Student: How does a small helical protein grip a surface where charged and polar side chains lie among aromatic and aliphatic ones? It has to cover the greasy parts without leaving buried charges unpaired. The target is a metal-dependent phosphohydrolase from Zunongwangia.

Target sequence: MLIDEVKSYCEELLSSQSCKEMSFHNLEHTRDVVANIKTIGKSMGLSASFMEPVIIAGWFHDTGFLKSYKEHEKYSAVFAYQFLSAKDWPIEKIKIVTNCIQSTHMPQEPCCLEAEVLCDADIFHLGTSKFIGRNQLLRKEWEEKLRQQYGEESWLRLNIQFLSQQHFFTHYGRTILAQGKCQNINFLKNKLIKITKSASAKMKSNCA

Starting binder, 79 residues: MTKKELAERLIEALREMRGKPESERERLMARYIREISKETSEEEAMDILEDFIYDLYVKNGLSDRAVERQFRELEALLD

The two are predicted to dock like this:
Amino acid sequence: MLIDEVKSYCEELLSSQSCKEMSFHNLEHTRDVVANIKTIGKSMGLSASFMEPVIIAGWFHDTGFLKSYKEHEKYSAVFAYQFLSAKDWPIEKIKIVTNCIQSTHMPQEPCCLEAEVLCDADIFHLGTSKFIGRNQLLRKEWEEKLRQQYGEESWLRLNIQFLSQQHFFTHYGRTILAQGKCQNINFLKNKLIKITKSASAKMKSNCA
Amino acid sequence: MTKKELAERLIEALREMRGKPESERERLMARYIREISKETSEEEAMDILEDFIYDLYVKNGLSDRAVERQFRELEALLD
């Protein structure tokens, strides 16, 4: 089956040394995204034929990191096109795959349900208890790949803003995942309050 | 295949696209790209091929304007 061939191909690509060293955008992330696509599709009653190009897009969507950390969506789409055309897959289905992949570029602006499913699957963790752990891996990856250092307060403020502005697109995302996202936002806000309250207490103590 | 050989192959593919409806261009280009991809292993040529695929298939499509832009860019590589 084509999905099985895609899975095997992408797992091999994402097992390369450069991808193994990425703390967030690695093979485990891609496996999670594919599982999330299936969860969303099952919840929404989407047919296997509808889901096929979305699952394929999920497998390919981060393969472009092999070529470049920036603009990885571009190379992911090219790699998907090259593989699927070599399999003589219908060009209209290949277009669905490449459009889905490109829609994962931030800020996400999906134009169809297929792209909405992938976009929600890609940020699924924002609405789950896995968020805190995944967020720590992303911080580590950005500090390494973008050569940036984040203080605790600045990281919290950045993520509170990001989660507050980022919205889920599918019905599943807007109902189920949105609740978890709200809980994660509240967790981050409470943590920020504790940090700023501790700083204020130090200042008042020093002045008194 | 070298970057100049790649440019020549892509120029020939673009010539066959002229005057054809976009759906036919897509089928023909997919065939050309499949064959060219098998023969392209040099890094600089692969970069050019990847940018070509992205521009004409993924981003802009095979419109007359996009085809003519790629003609000019590839011909510059043959100097």

Tutor: Every structure and outcome here is computed, and none has experimental support. The site is mostly helical. The binder's second helix lies against the target's Tyr81, Gln82, Ser85 and Ala86, and reaches Asp88 and Lys95. Its third helix covers the target's Val78 and offers acidic side chains to Lys67 and Lys74. Each step is compared with the working design, the best one so far.

Student: How does E50N with Y54G fare against the starting design?

Tutor: Far worse, by prediction. In the binder's third helix, Glu50 pairs with the target's Lys67, Tyr54 rests on Lys74 and hydrogen-bonds to Gln102, and both cover Val78. The variant has no reliable placement. Losing a charge and a ring could each hurt, as could glycine's flexibility.

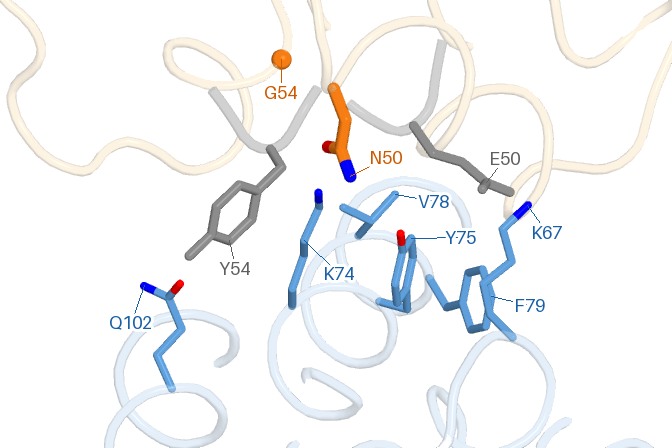
E50N and Y54G overlaid on the earlier pose near the target's Lys67, Lys74, Val78 and Gln102, with old side chains gray, new ones orange and target residues blue. The close-ups each come from a single predicted structure, whose polar contacts are dashed; the text counts only contacts that most of the models share.

Student: After D79A, does binding go down?

Tutor: Yes, predicted binding drops sharply, and no convincing complex forms. Asp79 ends the binder chain and makes no lasting contact with the target, so the contacts don't explain this.

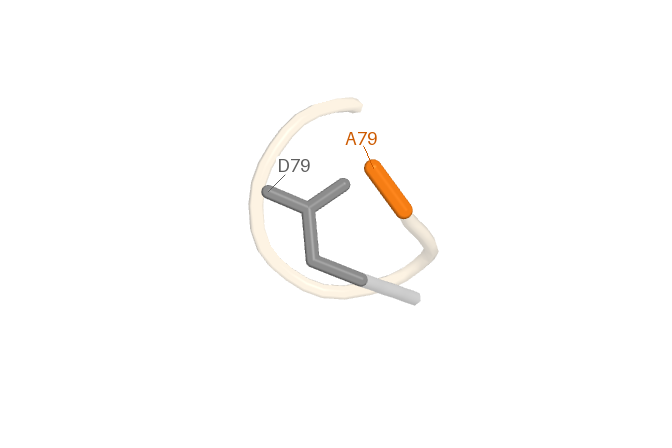
D79A overlaid on the earlier pose, with no target residue near enough to draw.

Student: Does binding rise with R34H and E50H?

Tutor: No, it is predicted to fall. Arg34, in the binder's second helix, pairs with the target's Asp88 and hydrogen-bonds to the Ser85 backbone, whereas His34 keeps only the contact with Ala86. His50 still covers the target's Val78 but loses Lys67. Histidine is mostly neutral, so either lost salt bridge may be responsible.

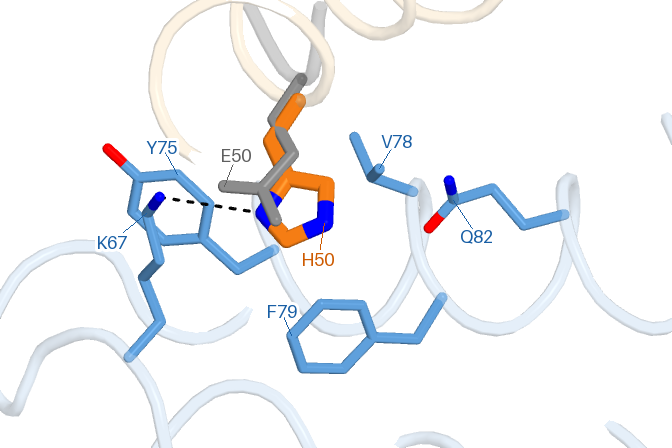
E50H beside the target's Lys67, Tyr75 and Val78.

Student: Is the binder worse with I33V and Y54I?

Tutor: Yes, it is expected to bind much worse, with no dependable pose. The binder's Ile33 lies against the target's Tyr81, and valine is shorter. Isoleucine at 54 lacks the ring and hydroxyl that meet the target's Val78 and Gln102. The two effects can't be separated.

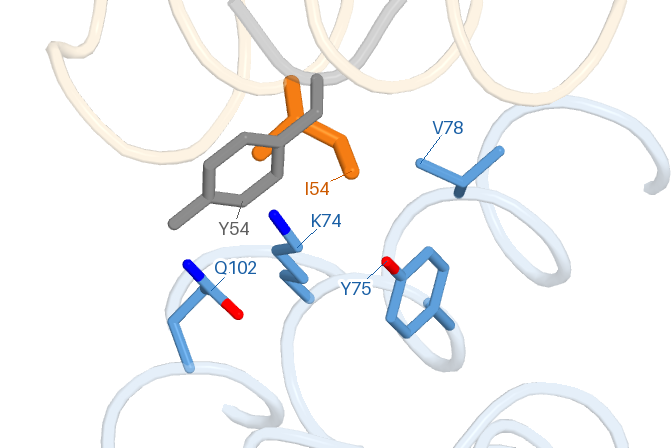
Y54I near the target's Lys74, Val78 and Gln102.

Student: With L49I, would the complex be more or less stable?

Tutor: More stable in the model, so this becomes the working design. Either side chain, in the third helix, only grazes the target's Gln82. Elsewhere, the binder's Arg27 gains the target's Ile91, and Met29 and Ala30 gain Tyr81, while Asp51 loses Lys74 and Tyr57 loses Ile91. The different branching may subtly reseat the helices.

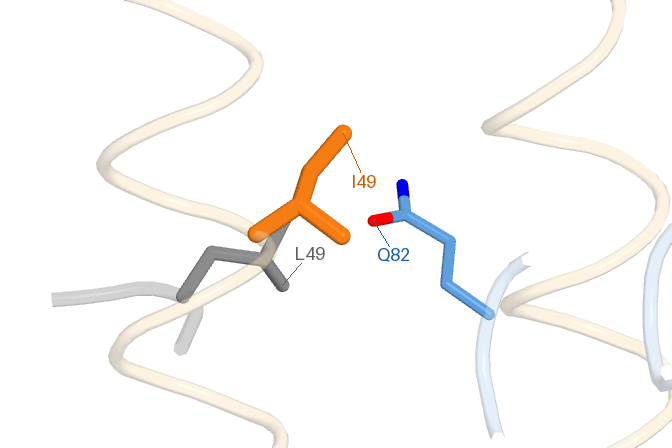
L49I beside the target's Gln82.

Student: I can only afford variants that improve binding. Does R34Y qualify?

Tutor: It doesn't; predicted binding falls steeply. Arg34 lies along the target's Ser85, Ala86 and Asp88, pairing with that aspartate, while Tyr34 holds no stable contact. The binder's Ala30 and Ile33 also lose the target's Tyr81, though Asp51 regains Lys74. This lone mutation suggests that the position needs a flexible, positive side chain.

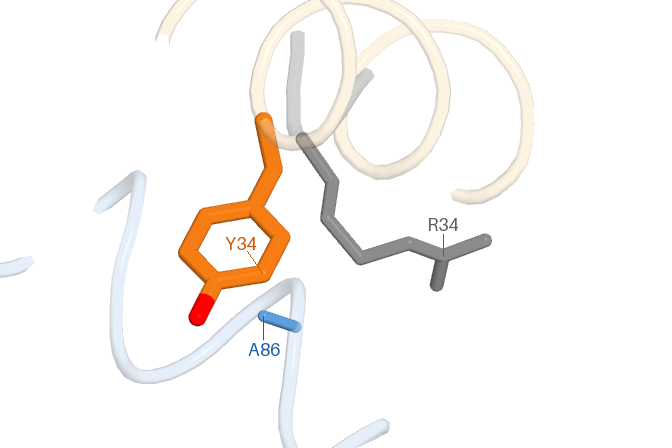
R34Y near the target's Ala86, with the old binder overlaid on the new pose.

Student: How does I33Q with S37A compare with the working design?

Tutor: It fares far worse in the prediction. In the binder's second helix, Gln33 still touches the target's Tyr81 and Gln82, but puts a polar amide where isoleucine offered hydrocarbon. Ala37 lacks the hydroxyl that serine uses to bond to Gln82. Either could account for the drop.

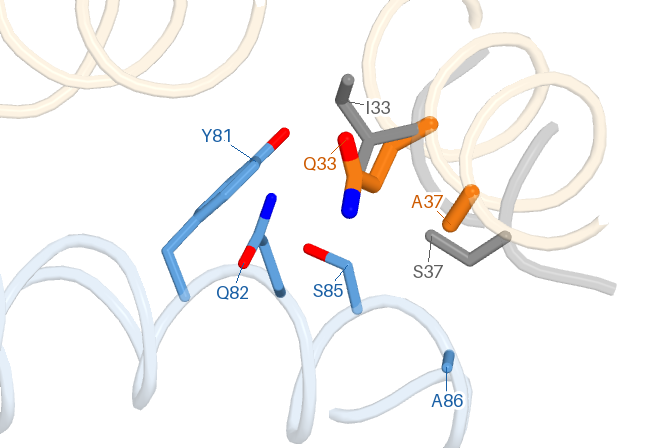
I33Q and S37A near the target's Tyr81, Gln82 and Ser85.

Student: Does binding weaken after R34K and Y57A?

Tutor: No, it is predicted to strengthen, and both mutations join L49I in the working design. Lys34 keeps arginine's contacts, including the salt bridge to the target's Asp88. In the third helix, Tyr57 touches the target's Tyr81 and Thr98, and Ala57 only Tyr81. The binder's Val58 now reaches Thr98, Glu26 rests on Lys95, and Asp51 pairs with Lys74, though some second-helix packing is lost. Removing the ring may let the helix settle, but neither mutation can be credited alone.

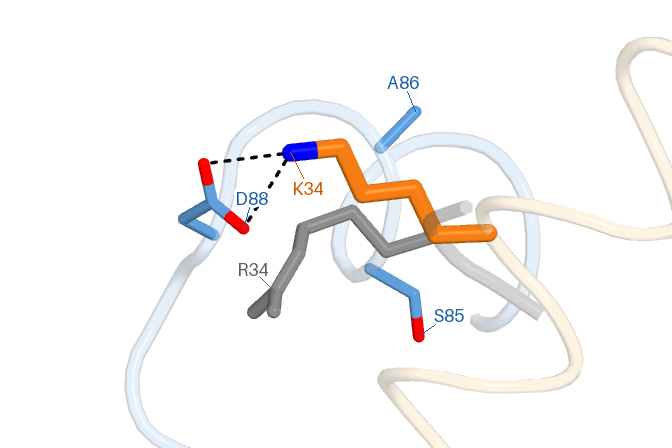
R34K beside the target's Ser85, Ala86 and Asp88.

Student: Does E50I raise binding?

Tutor: No, it brings a large predicted fall. Ile50 keeps the target's Val78 and adds Tyr75, but cannot pair with Lys67, and the binder shifts position. Extra greasy contact apparently cannot replace the charge, which fits the setbacks with asparagine and histidine here too.

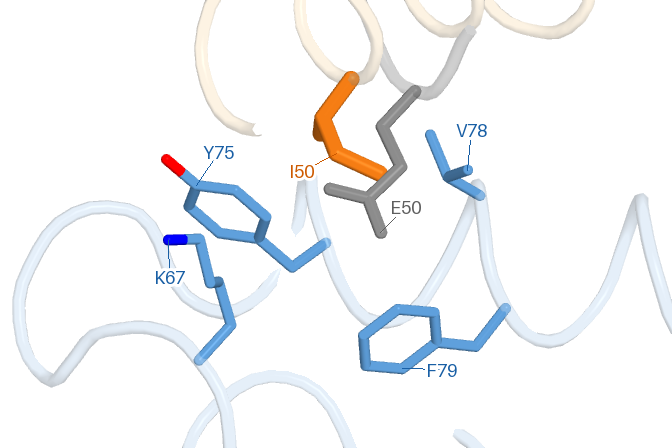
E50I among the target's Lys67, Tyr75, Val78 and Phe79.

Student: Does M29V make it a worse binder than the working design?

Tutor: Yes, far worse as modelled, with no settled binding position. Met29 only brushes the target's Tyr81, so the contacts explain little. Valine branches close to the backbone and might disturb the binder's second helix.

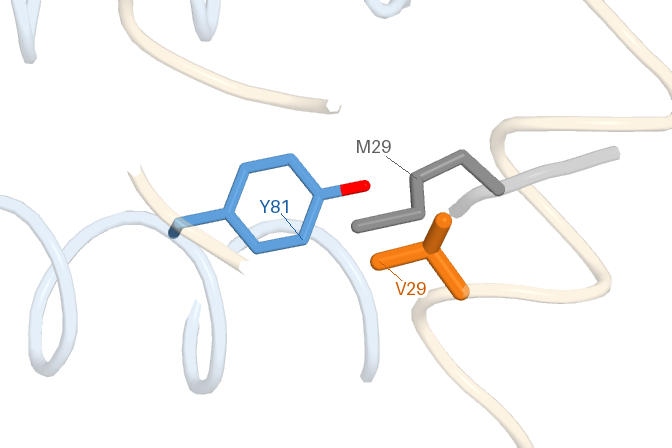
M29V near the target's Tyr81.

Student: Would K34W with A57S make the complex more or less stable?

Tutor: Much less stable, the prediction says. Trp34 touches only the target's Ala86, giving up lysine's pairing with Asp88. Ser57 keeps the target's Tyr81 and adds a backbone hydrogen bond with Thr98, but the binder's Ser37 loses Gln82. The result resembles that for tyrosine at 34, though serine may share the blame.

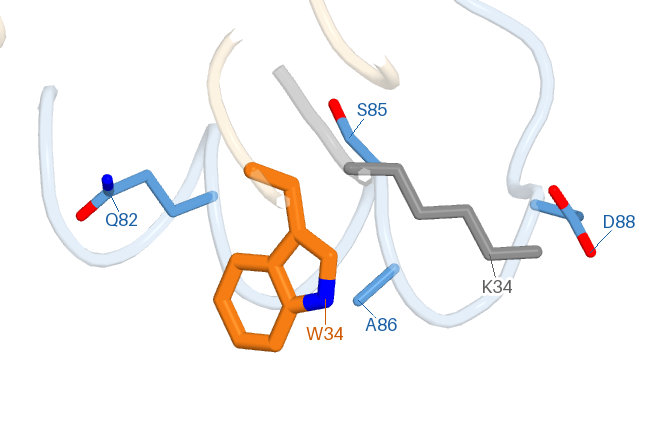
K34W near the target's Ser85, Ala86 and Asp88.

Student: If I keep only improvements, does D51E qualify?

Tutor: It doesn't; computed binding drops heavily, and no trustworthy pose emerges. Asp51, in the binder's third helix, pairs with the target's Lys74. Glutamate has the same charge and one more methylene, so length may matter. Yet the L49I step improves while losing that salt bridge, so the pairing alone is an incomplete explanation.

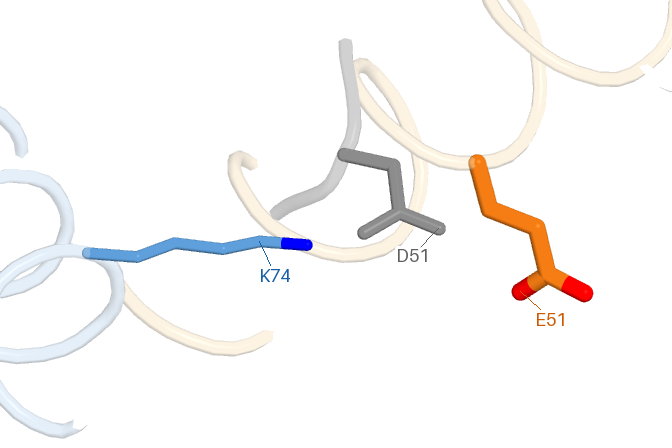
D51E overlaid on the earlier pose beside the target's Lys74.

Student: How does I49L, restoring the original leucine, fare?

Tutor: It is predicted to fare better, so the working design now carries just R34K and Y57A. The residue still only skims the target's Gln82, while the binder's Tyr54 gains a hydrogen bond to Gln102. Since the opposite swap helps earlier, the preference may depend on the surrounding sequence. The contacts at 49 don't explain it.

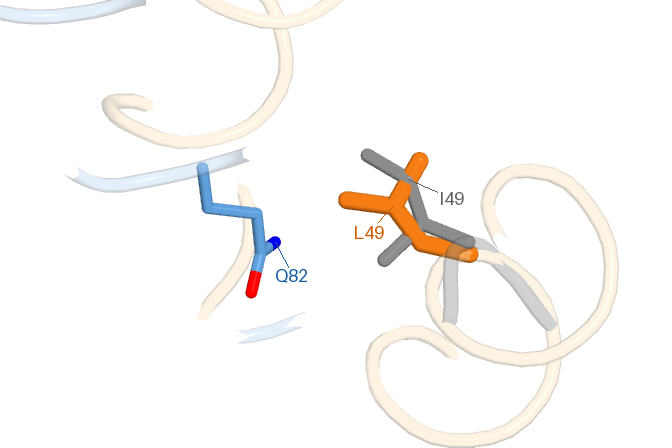
I49L beside the target's Gln82.

Student: Does binding decline after L49P and Y54V?

Tutor: Yes, predicted binding declines sharply, leaving no credible placement. Proline lacks the backbone NH that a helix uses, so it may distort the binder's third helix. Valine cannot match tyrosine's reach to the target's Lys74, Val78 and Gln102. Either could be enough.

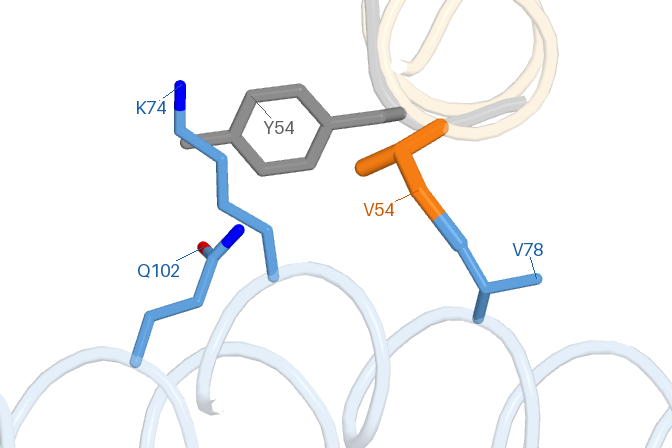
Y54V near the target's Lys74, Val78 and Gln102.

Student: Does binding rise after E22V?

Tutor: No, it stays about flat in the prediction, and the working design keeps Glu22. Neither side chain, early in the second helix, holds on to the target. The binder's Tyr54 loses its hydrogen bond to the target's Gln102, which suggests that this bond is not decisive.

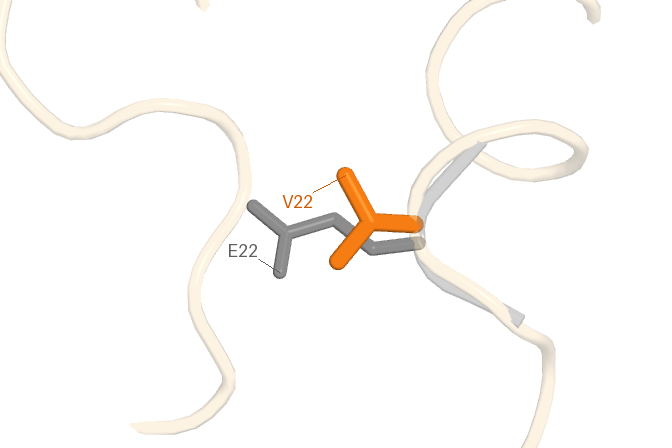
E22V, with no target residue near enough to draw.

Student: With Leu49 back in place, does D51E give a worse binder?

Tutor: Yes, it is again expected to bind far worse. Asp51 pairs with the target's Lys74, while the glutamate variant finds no reliable pose. The shorter acid seems preferred with either residue at 49.

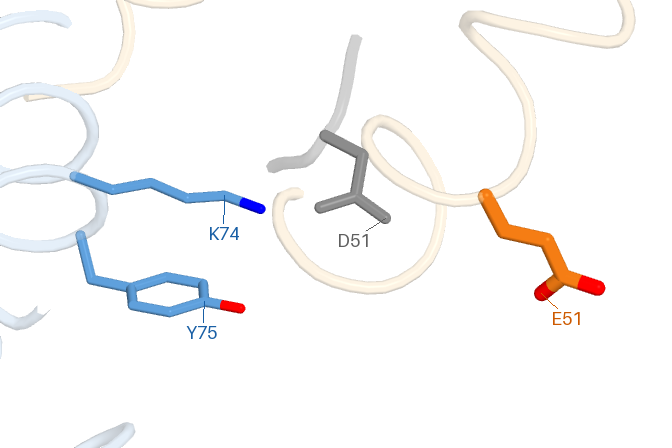
D51E overlaid on the earlier pose near the target's Lys74 and Tyr75.

Student: Which design comes out best overall?

Tutor: The one with R34K and Y57A. It is predicted to bind far better than the start, with a confidently modelled interface.

Final binder: MTKKELAERLIEALREMRGKPESERERLMARYIKEISKETSEEEAMDILEDFIYDLAVKNGLSDRAVERQFRELEALLD

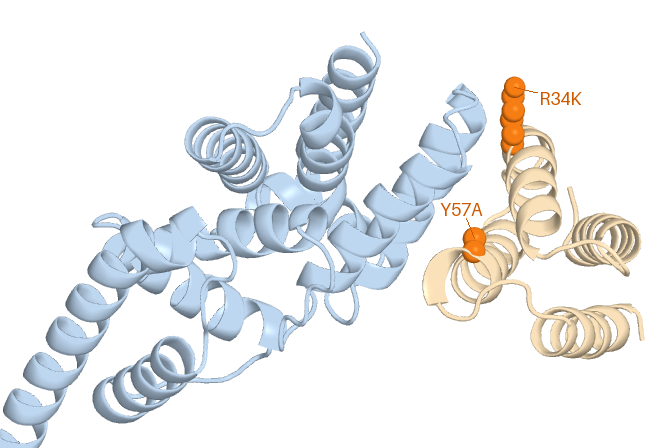
The whole final complex, with the target pale blue, the binder pale orange and side chains that differ from the start as orange spheres.

Student: So what does this target want from a binder?

Tutor: The predictions favor a hydrophobic center bordered by matched charges. The binder's Ile33, Ile53 and Ala57 meet the target's Tyr81, while Ile53 and Tyr54 cover Val78, and Val58 rests on Ala77, Thr98 and Gln102. Ser37 supplies a hydroxyl for the target's Gln82. Every variant replacing Ile33, Ser37 or Tyr54 fares far worse, though always with a second mutation present.

Around that center, the clearest preferences are lysine or arginine at 34 for the target's Asp88, glutamate at 50 for Lys67, and aspartate at 51 for Lys74. The binder's Asp47 and Glu26 also pair with the target's Lys67 and Lys95. Alanine at 57 is favored together with Lys34.

The predictions argue against rings at 34, uncharged residues at 50, a longer acid at 51 and probably proline at 49. They also favor keeping Met29 and Asp79, where mutations prove costly despite little or no contact with the target.